Student: The target is the RNase H type-1 domain of the gibbon ape leukemia virus Gag-Pol polyprotein.

Target sequence: LPGVPTWYTDGSSFITEGKRRAGAPIVDGKRTVWASSLPEGTSAQKAELVALTQALRLAEGKNINIYTDSRYAFATAHIHGAIYKQRGLLTSAGKDIKNKEEILALLEAIHLPRRVAIIHCPGHQRGSNPVATGNRRADEAAKQAAL

Starting minibinder: QDEEALEALFEDLIGLAKALGFSKKQVKRFEKFLERVKYEKNFIKMVQLITQKLFEIYDEMNQ

Here is the predicted structure of the unmutated complex.
């Protein structure tokens, strides 16, 4: 969306000292808007979904762009979102969906912003443009939140 | 770790197909489609193709 605020999300999950630690941040061009550690054992995919969901919740009633470098979270939001928009909420019976709870939370949160664009960006870009810088800030914040 | 992300996505999508009521044959058809579409180099195009296939099979169920 042109001319609206932009947030950058990320989720990290990594093993340190034998424990899987995870963190989820939301940053803008200046500061960390929100960040949290996630329970031990949280997968990278869950962390990405949690971060995106929280960004949508904090954007309730706002017009906003939200960037993610997660192909998983981006595709999940768009594919499941399209199915729900056209056919309604049908995943309640999806027993085989690994991250079902996180996906359902994401889909409920998608309707909270007034207008939103969820945009995929490549991760770990080196440039000084706002997208590359925002993604690097989100990546650092996720790692800090997980420790 | 694109491979890990795609694997997780495809597992979730197969679960979604089952939740939508796809028959065993329709789930297998969707699985074969996913094996082909994973080689699409344009990520946004891949997402669009998956969405279109889900609607295609779903709409066949309801005709």

Tutor: All structures here are modelled, and the binding effects are predicted from them, not measured.

Student: What happens with the binder swaps Glu4→Asp/Ala8→Asp/Gln48→Ser?

Tutor: Predicted binding is about the same, so the starting design remains the parent sequence. Asp8 keeps alanine's contacts with target Gln45 and Tyr72, adding a hydrogen bond to Gln45 and a salt bridge to Lys98. Binder position 4 still only grazes Gln45, and 48 has no steady partner. The contacts don't explain why the new bonds bring no gain.

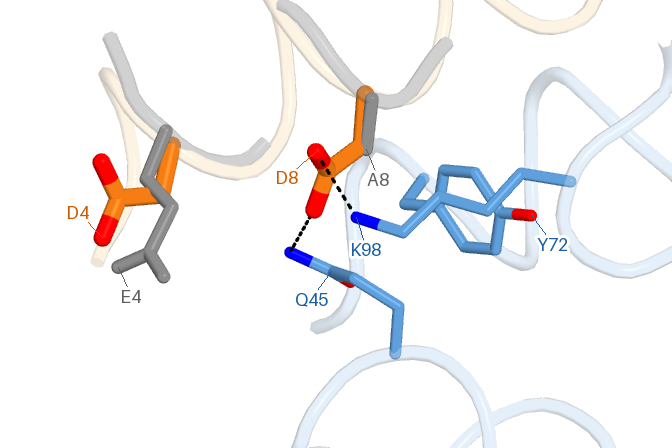
Ala8→Asp and Glu4→Asp near target Gln45, Tyr72 and Lys98, with old side chains gray, new ones orange and target residues blue. Dashes in these pictures mark polar contacts in a single prediction; the text goes by what most predictions agree on, which may be fewer bonds.

Student: And Asp2→Glu/Phe43→Asp/Leu54→Asp?

Tutor: This candidate is predicted to impair binding, and its placement is uncertain. In the parent sequence, Asp2 meets target Arg71, Phe43 lies against Arg71, Phe74 and His120, and Leu54 covers Ile83. Putting charges at two hydrophobic contacts is probably costly, though no swap is isolated.

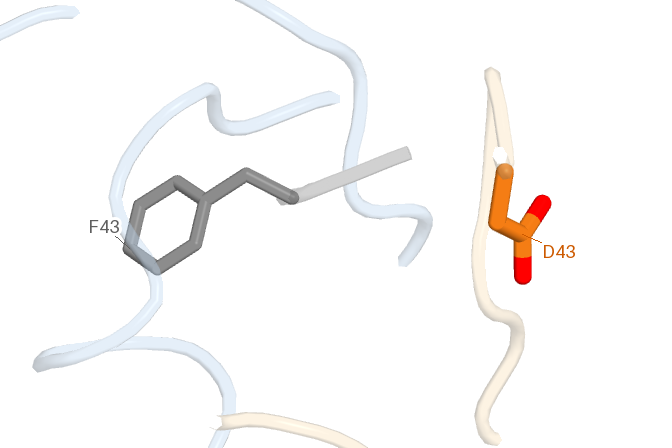
Phe43→Asp, with the old binder overlaid on the new pose.

Student: What about Ala5→Gly/Tyr58→Asp/Asn62→Gln?

Tutor: It is predicted to improve binding slightly and becomes the parent sequence. Where Tyr58 leans against target Arg87, Asp58 forms a salt bridge, while binder Asp59 loses its own. The backbone of binder Leu20 gains a hydrogen bond to that arginine, and Gln62 brushes it. Gly5, like alanine, skims target Gln45 and Tyr72. Position 58 may be the better place for a charge complementing Arg87.

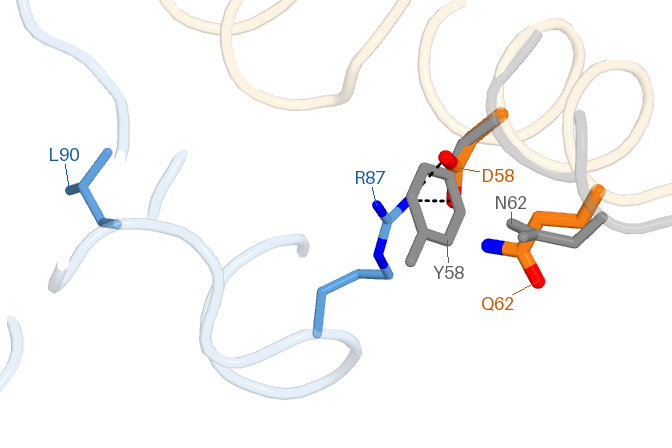
Tyr58→Asp and Asn62→Gln with target Arg87 and Leu90.

Student: How does Gly5→His/Gly15→Phe/Thr51→Val fare?

Tutor: The trio is predicted to impair binding severely, leaving no reliable arrangement to inspect. Beforehand, Gly5 sits near target Gln45 and Tyr72, Gly15 near Asp96 and Ile97, and Thr51 near Ile79 and Ala82. Large rings may not fit where the glycines were.

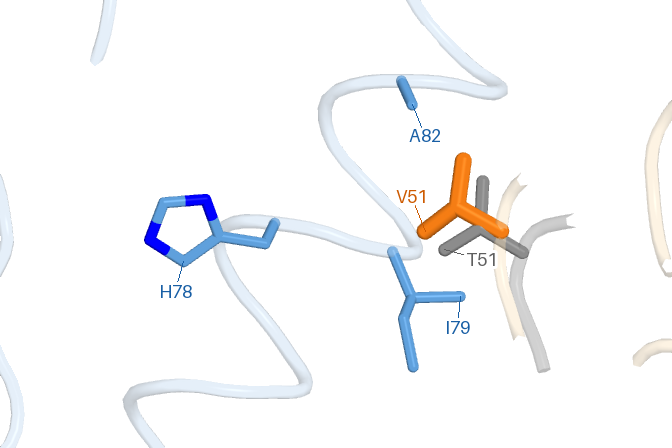
Thr51→Val with target His78, Ile79 and Ala82.

Student: What comes of Ala8→Leu/Asp12→Asn/Lys45→Arg?

Tutor: A slight improvement in binding is predicted, and all three carry forward. Leu8 retains target Gln45 and Tyr72 and also reaches Lys98, whose long hydrocarbon stem could suit leucine. Asn12 gives up aspartate's hydrogen bond to target Tyr72, but still touches Ile97 and bonds to the Lys98 backbone, now also resting against that lysine. Binder position 45 has no steady contact either way.

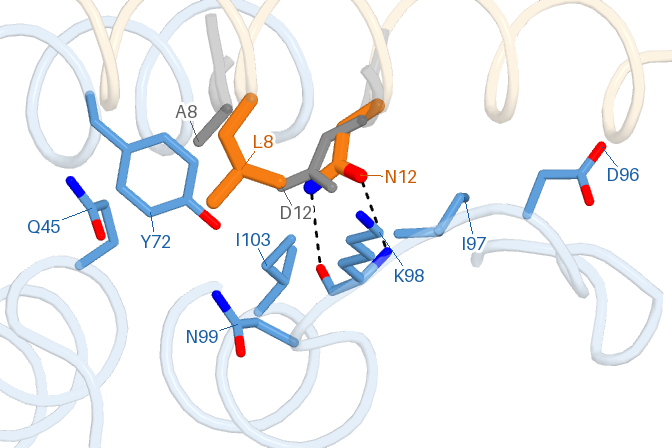
Asp12→Asn and Ala8→Leu among target residues including Gln45, Tyr72, Ile97 and Lys98.

Student: And Glu4→Ser/Leu6→Glu/Leu9→Met/Asn12→Met?

Tutor: These swaps are predicted to impair binding. Met12 meets target Thr76 and His80 instead of Ile97 and Lys98, and its side chain cannot supply asparagine's bond to the backbone, a plausible cost. Met9 adds target Tyr72 to its Ala75 contact, while binder positions 4 and 6 stay marginal. Binder Lys18 also loses its salt bridge to target Asp96, and new hydrogen bonds at the binder's N-terminus apparently don't compensate.

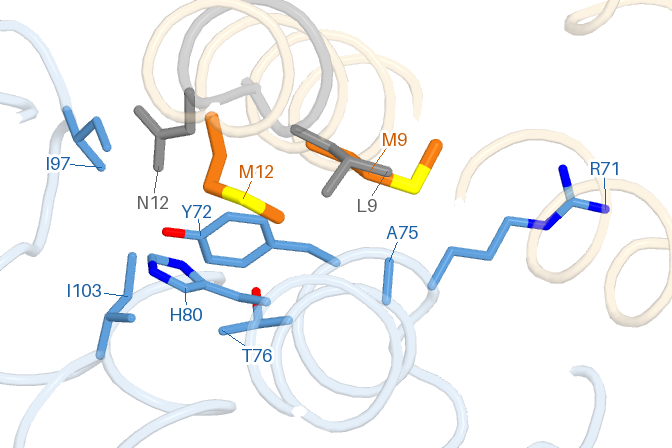
Asn12→Met and Leu9→Met among target residues including Tyr72, Ala75, Thr76, His80 and Ile97.

Student: What does Leu8→Arg/Leu9→Trp/Ile44→Leu do?

Tutor: It is predicted to impair binding greatly, with no trustworthy placement. In the parent sequence, Leu8 meets target Gln45, Tyr72 and Lys98, Leu9 meets Ala75, and Ile44 meets Phe74. Arginine might repel Lys98, or tryptophan might crowd the helix around Ala75.

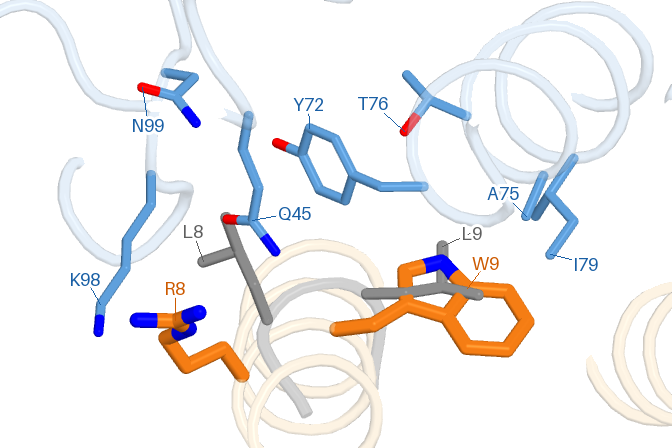
Leu9→Trp and Leu8→Arg among target residues including Gln45, Tyr72, Ala75 and Lys98.

Student: How about Asp2→Glu/Leu13→Tyr/Asp58→Tyr?

Tutor: Binding is predicted to be strongly impaired, and the new contacts cannot be read with confidence. The old ones pair Asp2 with target Arg71, Leu13 with Ile79, and Asp58 with Arg87. Tyr58 cannot form a salt bridge, and the larger, polar-tipped Tyr13 may fit its hydrophobic site poorly.

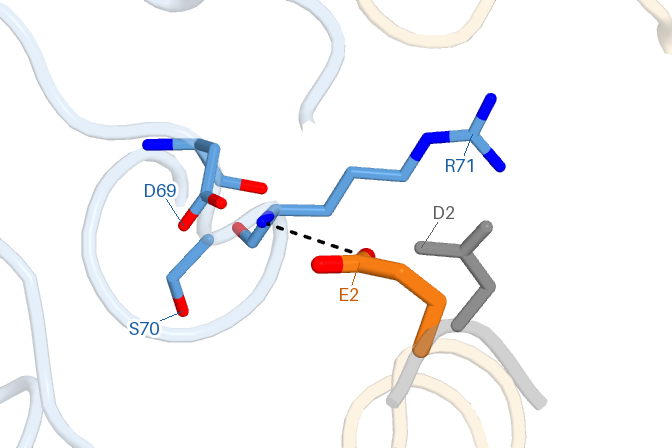
Asp2→Glu with target Asp69, Ser70 and Arg71.

Student: And Glu7→Asp/Gly15→Ala/Phe55→Leu/Asp59→Arg?

Tutor: This set is predicted to improve binding, making it the parent sequence. Ala15 settles against target Asp96 and Ile97, which glycine hardly reaches. Its methyl may fill a gap too small for phenylalanine. Leu55 keeps target Ile83 but releases Ala82 and Gln86, Arg59 grazes Gln86, and Asp7 has no steady partner. Binder Asp58 also gains contact with Ile83, so the credit cannot be assigned to one change.

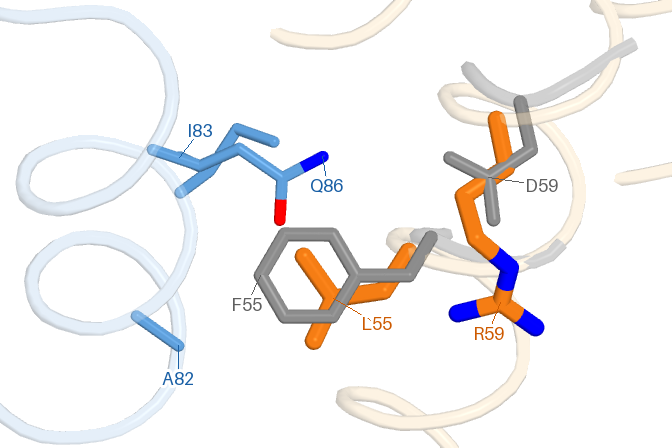
Phe55→Leu and Asp59→Arg with target Ala82, Ile83 and Gln86.

Student: What follows from Asn12→Asp/Ala19→Ile/Ile44→Phe/Asp58→Tyr?

Tutor: Together they are predicted to impair binding. Asp12 regains the hydrogen bond to target Tyr72, Ile19 reaches beyond Ala93 to Gly94 and Ile97, and Phe44 adds His120 to Phe74. However, Tyr58 merely rests on target Arg87, losing aspartate's salt bridge and its contacts with Ile83 and Gln86. Binder Leu20 also loses its bond to Arg87. These losses may outweigh the added packing.

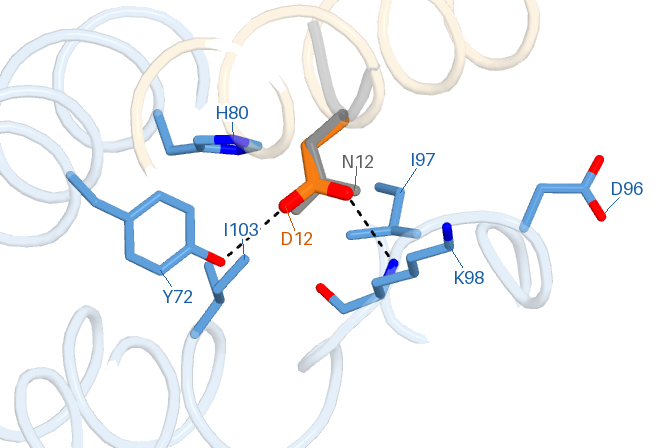
Asn12→Asp among target residues including Tyr72, Ile97 and Lys98.

Student: What about Asp2→Gln/Glu11→Gln/Leu54→Val/Leu55→Tyr?

Tutor: Impaired binding is the prediction. Gln2 gains hydrogen bonds to the target backbone at Asp69 and Arg71, as Tyr55 does at Ala82. But neutral Gln11 loses the salt bridge to target Lys98, and Val54, though still touching Ile83, may cover it less well than leucine.

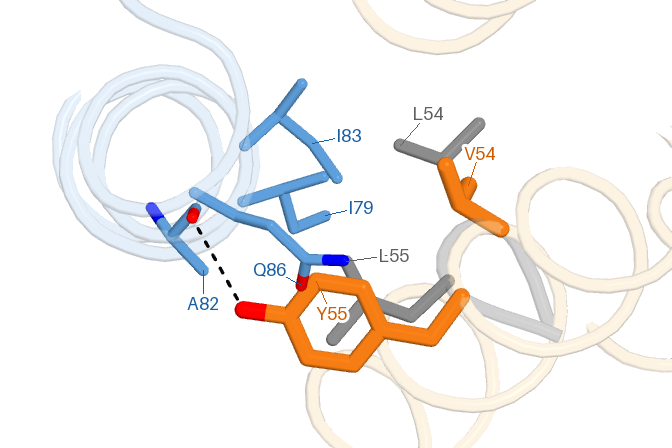
Leu55→Tyr and Leu54→Val with target Ile79, Ala82, Ile83 and Gln86.

Student: And Leu8→Phe/Thr51→Gln/Leu54→Val?

Tutor: That too is predicted to impair binding. Phe8 keeps leucine's partners, and Gln51 turns a glancing contact into packing against target Ala82 and a hydrogen bond to the His78 backbone. Yet binder Glu11 loses its bridge to target Lys98, perhaps disturbed by the ring. Val54, still against Ile83, is again a suspect, but never appears alone.

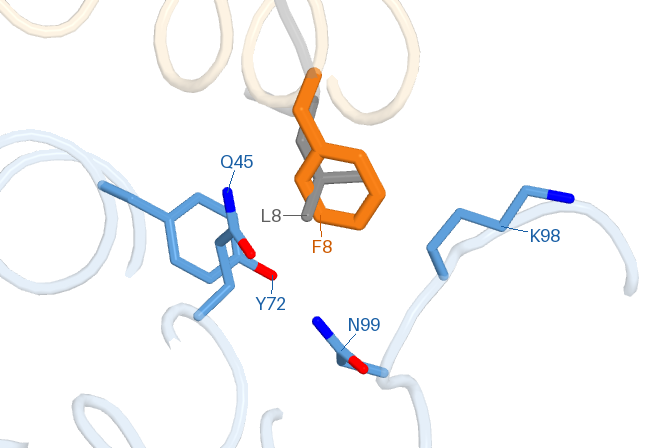
Leu8→Phe with target Gln45, Tyr72, Lys98 and Asn99.

Student: How does Gln1→Ser fare?

Tutor: On its own it is predicted to improve binding, and it joins the parent sequence. Gln1 has no steady partner, whereas Ser1 hydrogen-bonds through its backbone to target Gln45. The smaller side chain may let the terminus settle closer.

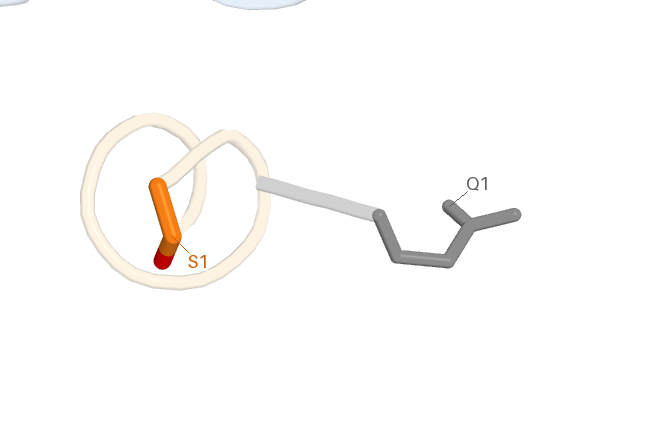
Gln1→Ser, with the old binder overlaid on the new pose.

Student: And Glu11→Ser/Ala19→Gly/Ile44→Val?

Tutor: Binding is predicted to be essentially unchanged, so the parent sequence stays. Ser11 drops the bridge to target Lys98, Gly19 only skims Ala93 and Gly94, and Val44 keeps Phe74. Binder Ser1 and Asp2 also lose their hydrogen bond to target Gln45 and salt bridge to Arg71, respectively. The contacts don't explain this tolerance, which cautions against calling those bonds essential.

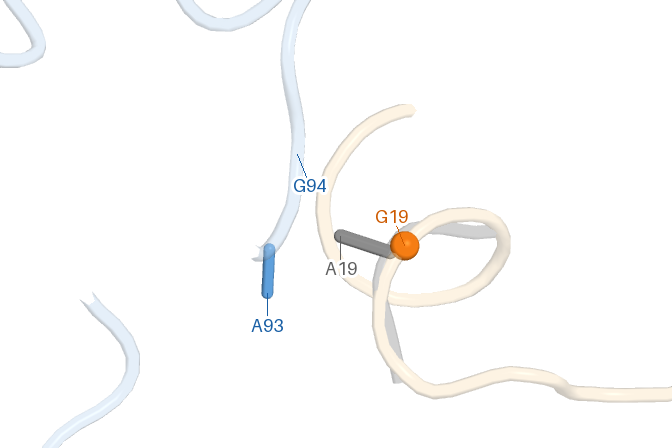
Ala19→Gly with target Ala93 and Gly94.

Student: Which candidate is best overall?

Tutor: The one that adds Gln1→Ser. It is predicted to bind far better than the start, with moderate confidence in the modelled interface. It also carries Ala5→Gly/Glu7→Asp/Ala8→Leu/Asp12→Asn/Gly15→Ala/Lys45→Arg/Phe55→Leu/Tyr58→Asp/Asp59→Arg/Asn62→Gln.

Final sequence: SDEEGLDLLFENLIALAKALGFSKKQVKRFEKFLERVKYEKNFIRMVQLITQKLLEIDREMQQ

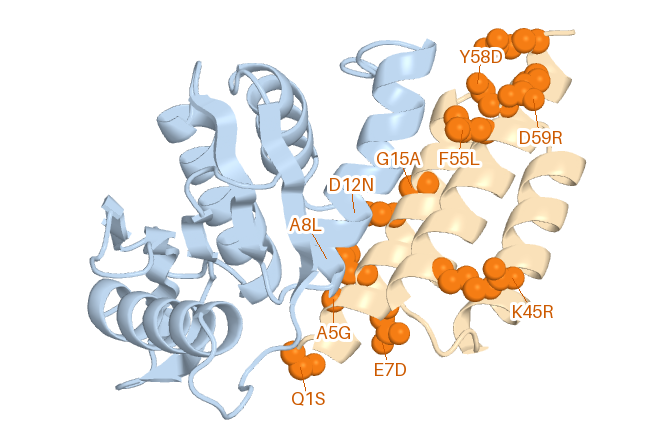
The final complex, with the target pale blue, the binder pale orange and side chains that differ from the start as orange spheres.

Student: So what does this target want from a binder?

Tutor: The predictions favor two helices presenting a hydrophobic face. Binder Leu9, Leu13, Leu16 and Leu20, together with Phe43, Ile44, Val47, Ile50, Leu54 and Leu55, cover the surface around target Phe74, Ala75, Ile79 and Ile83. Around that core, they favor an acidic Asp58 for target Arg87, an aliphatic Leu8 by Tyr72 and Lys98, a neutral Asn12 bonding to the Lys98 backbone, a small Ala15 against Asp96 and Ile97, and Ser1 near Gln45.

They disfavor candidates with acids at binder positions 43 and 54, bulky rings at 9, 13 or 15, methionine at 12, valine at 54 or tyrosine at 58, and extra hydrogen bonds alone guarantee no gain. Only Ser1 is isolated by a single swap, so the other preferences are inferences from grouped changes.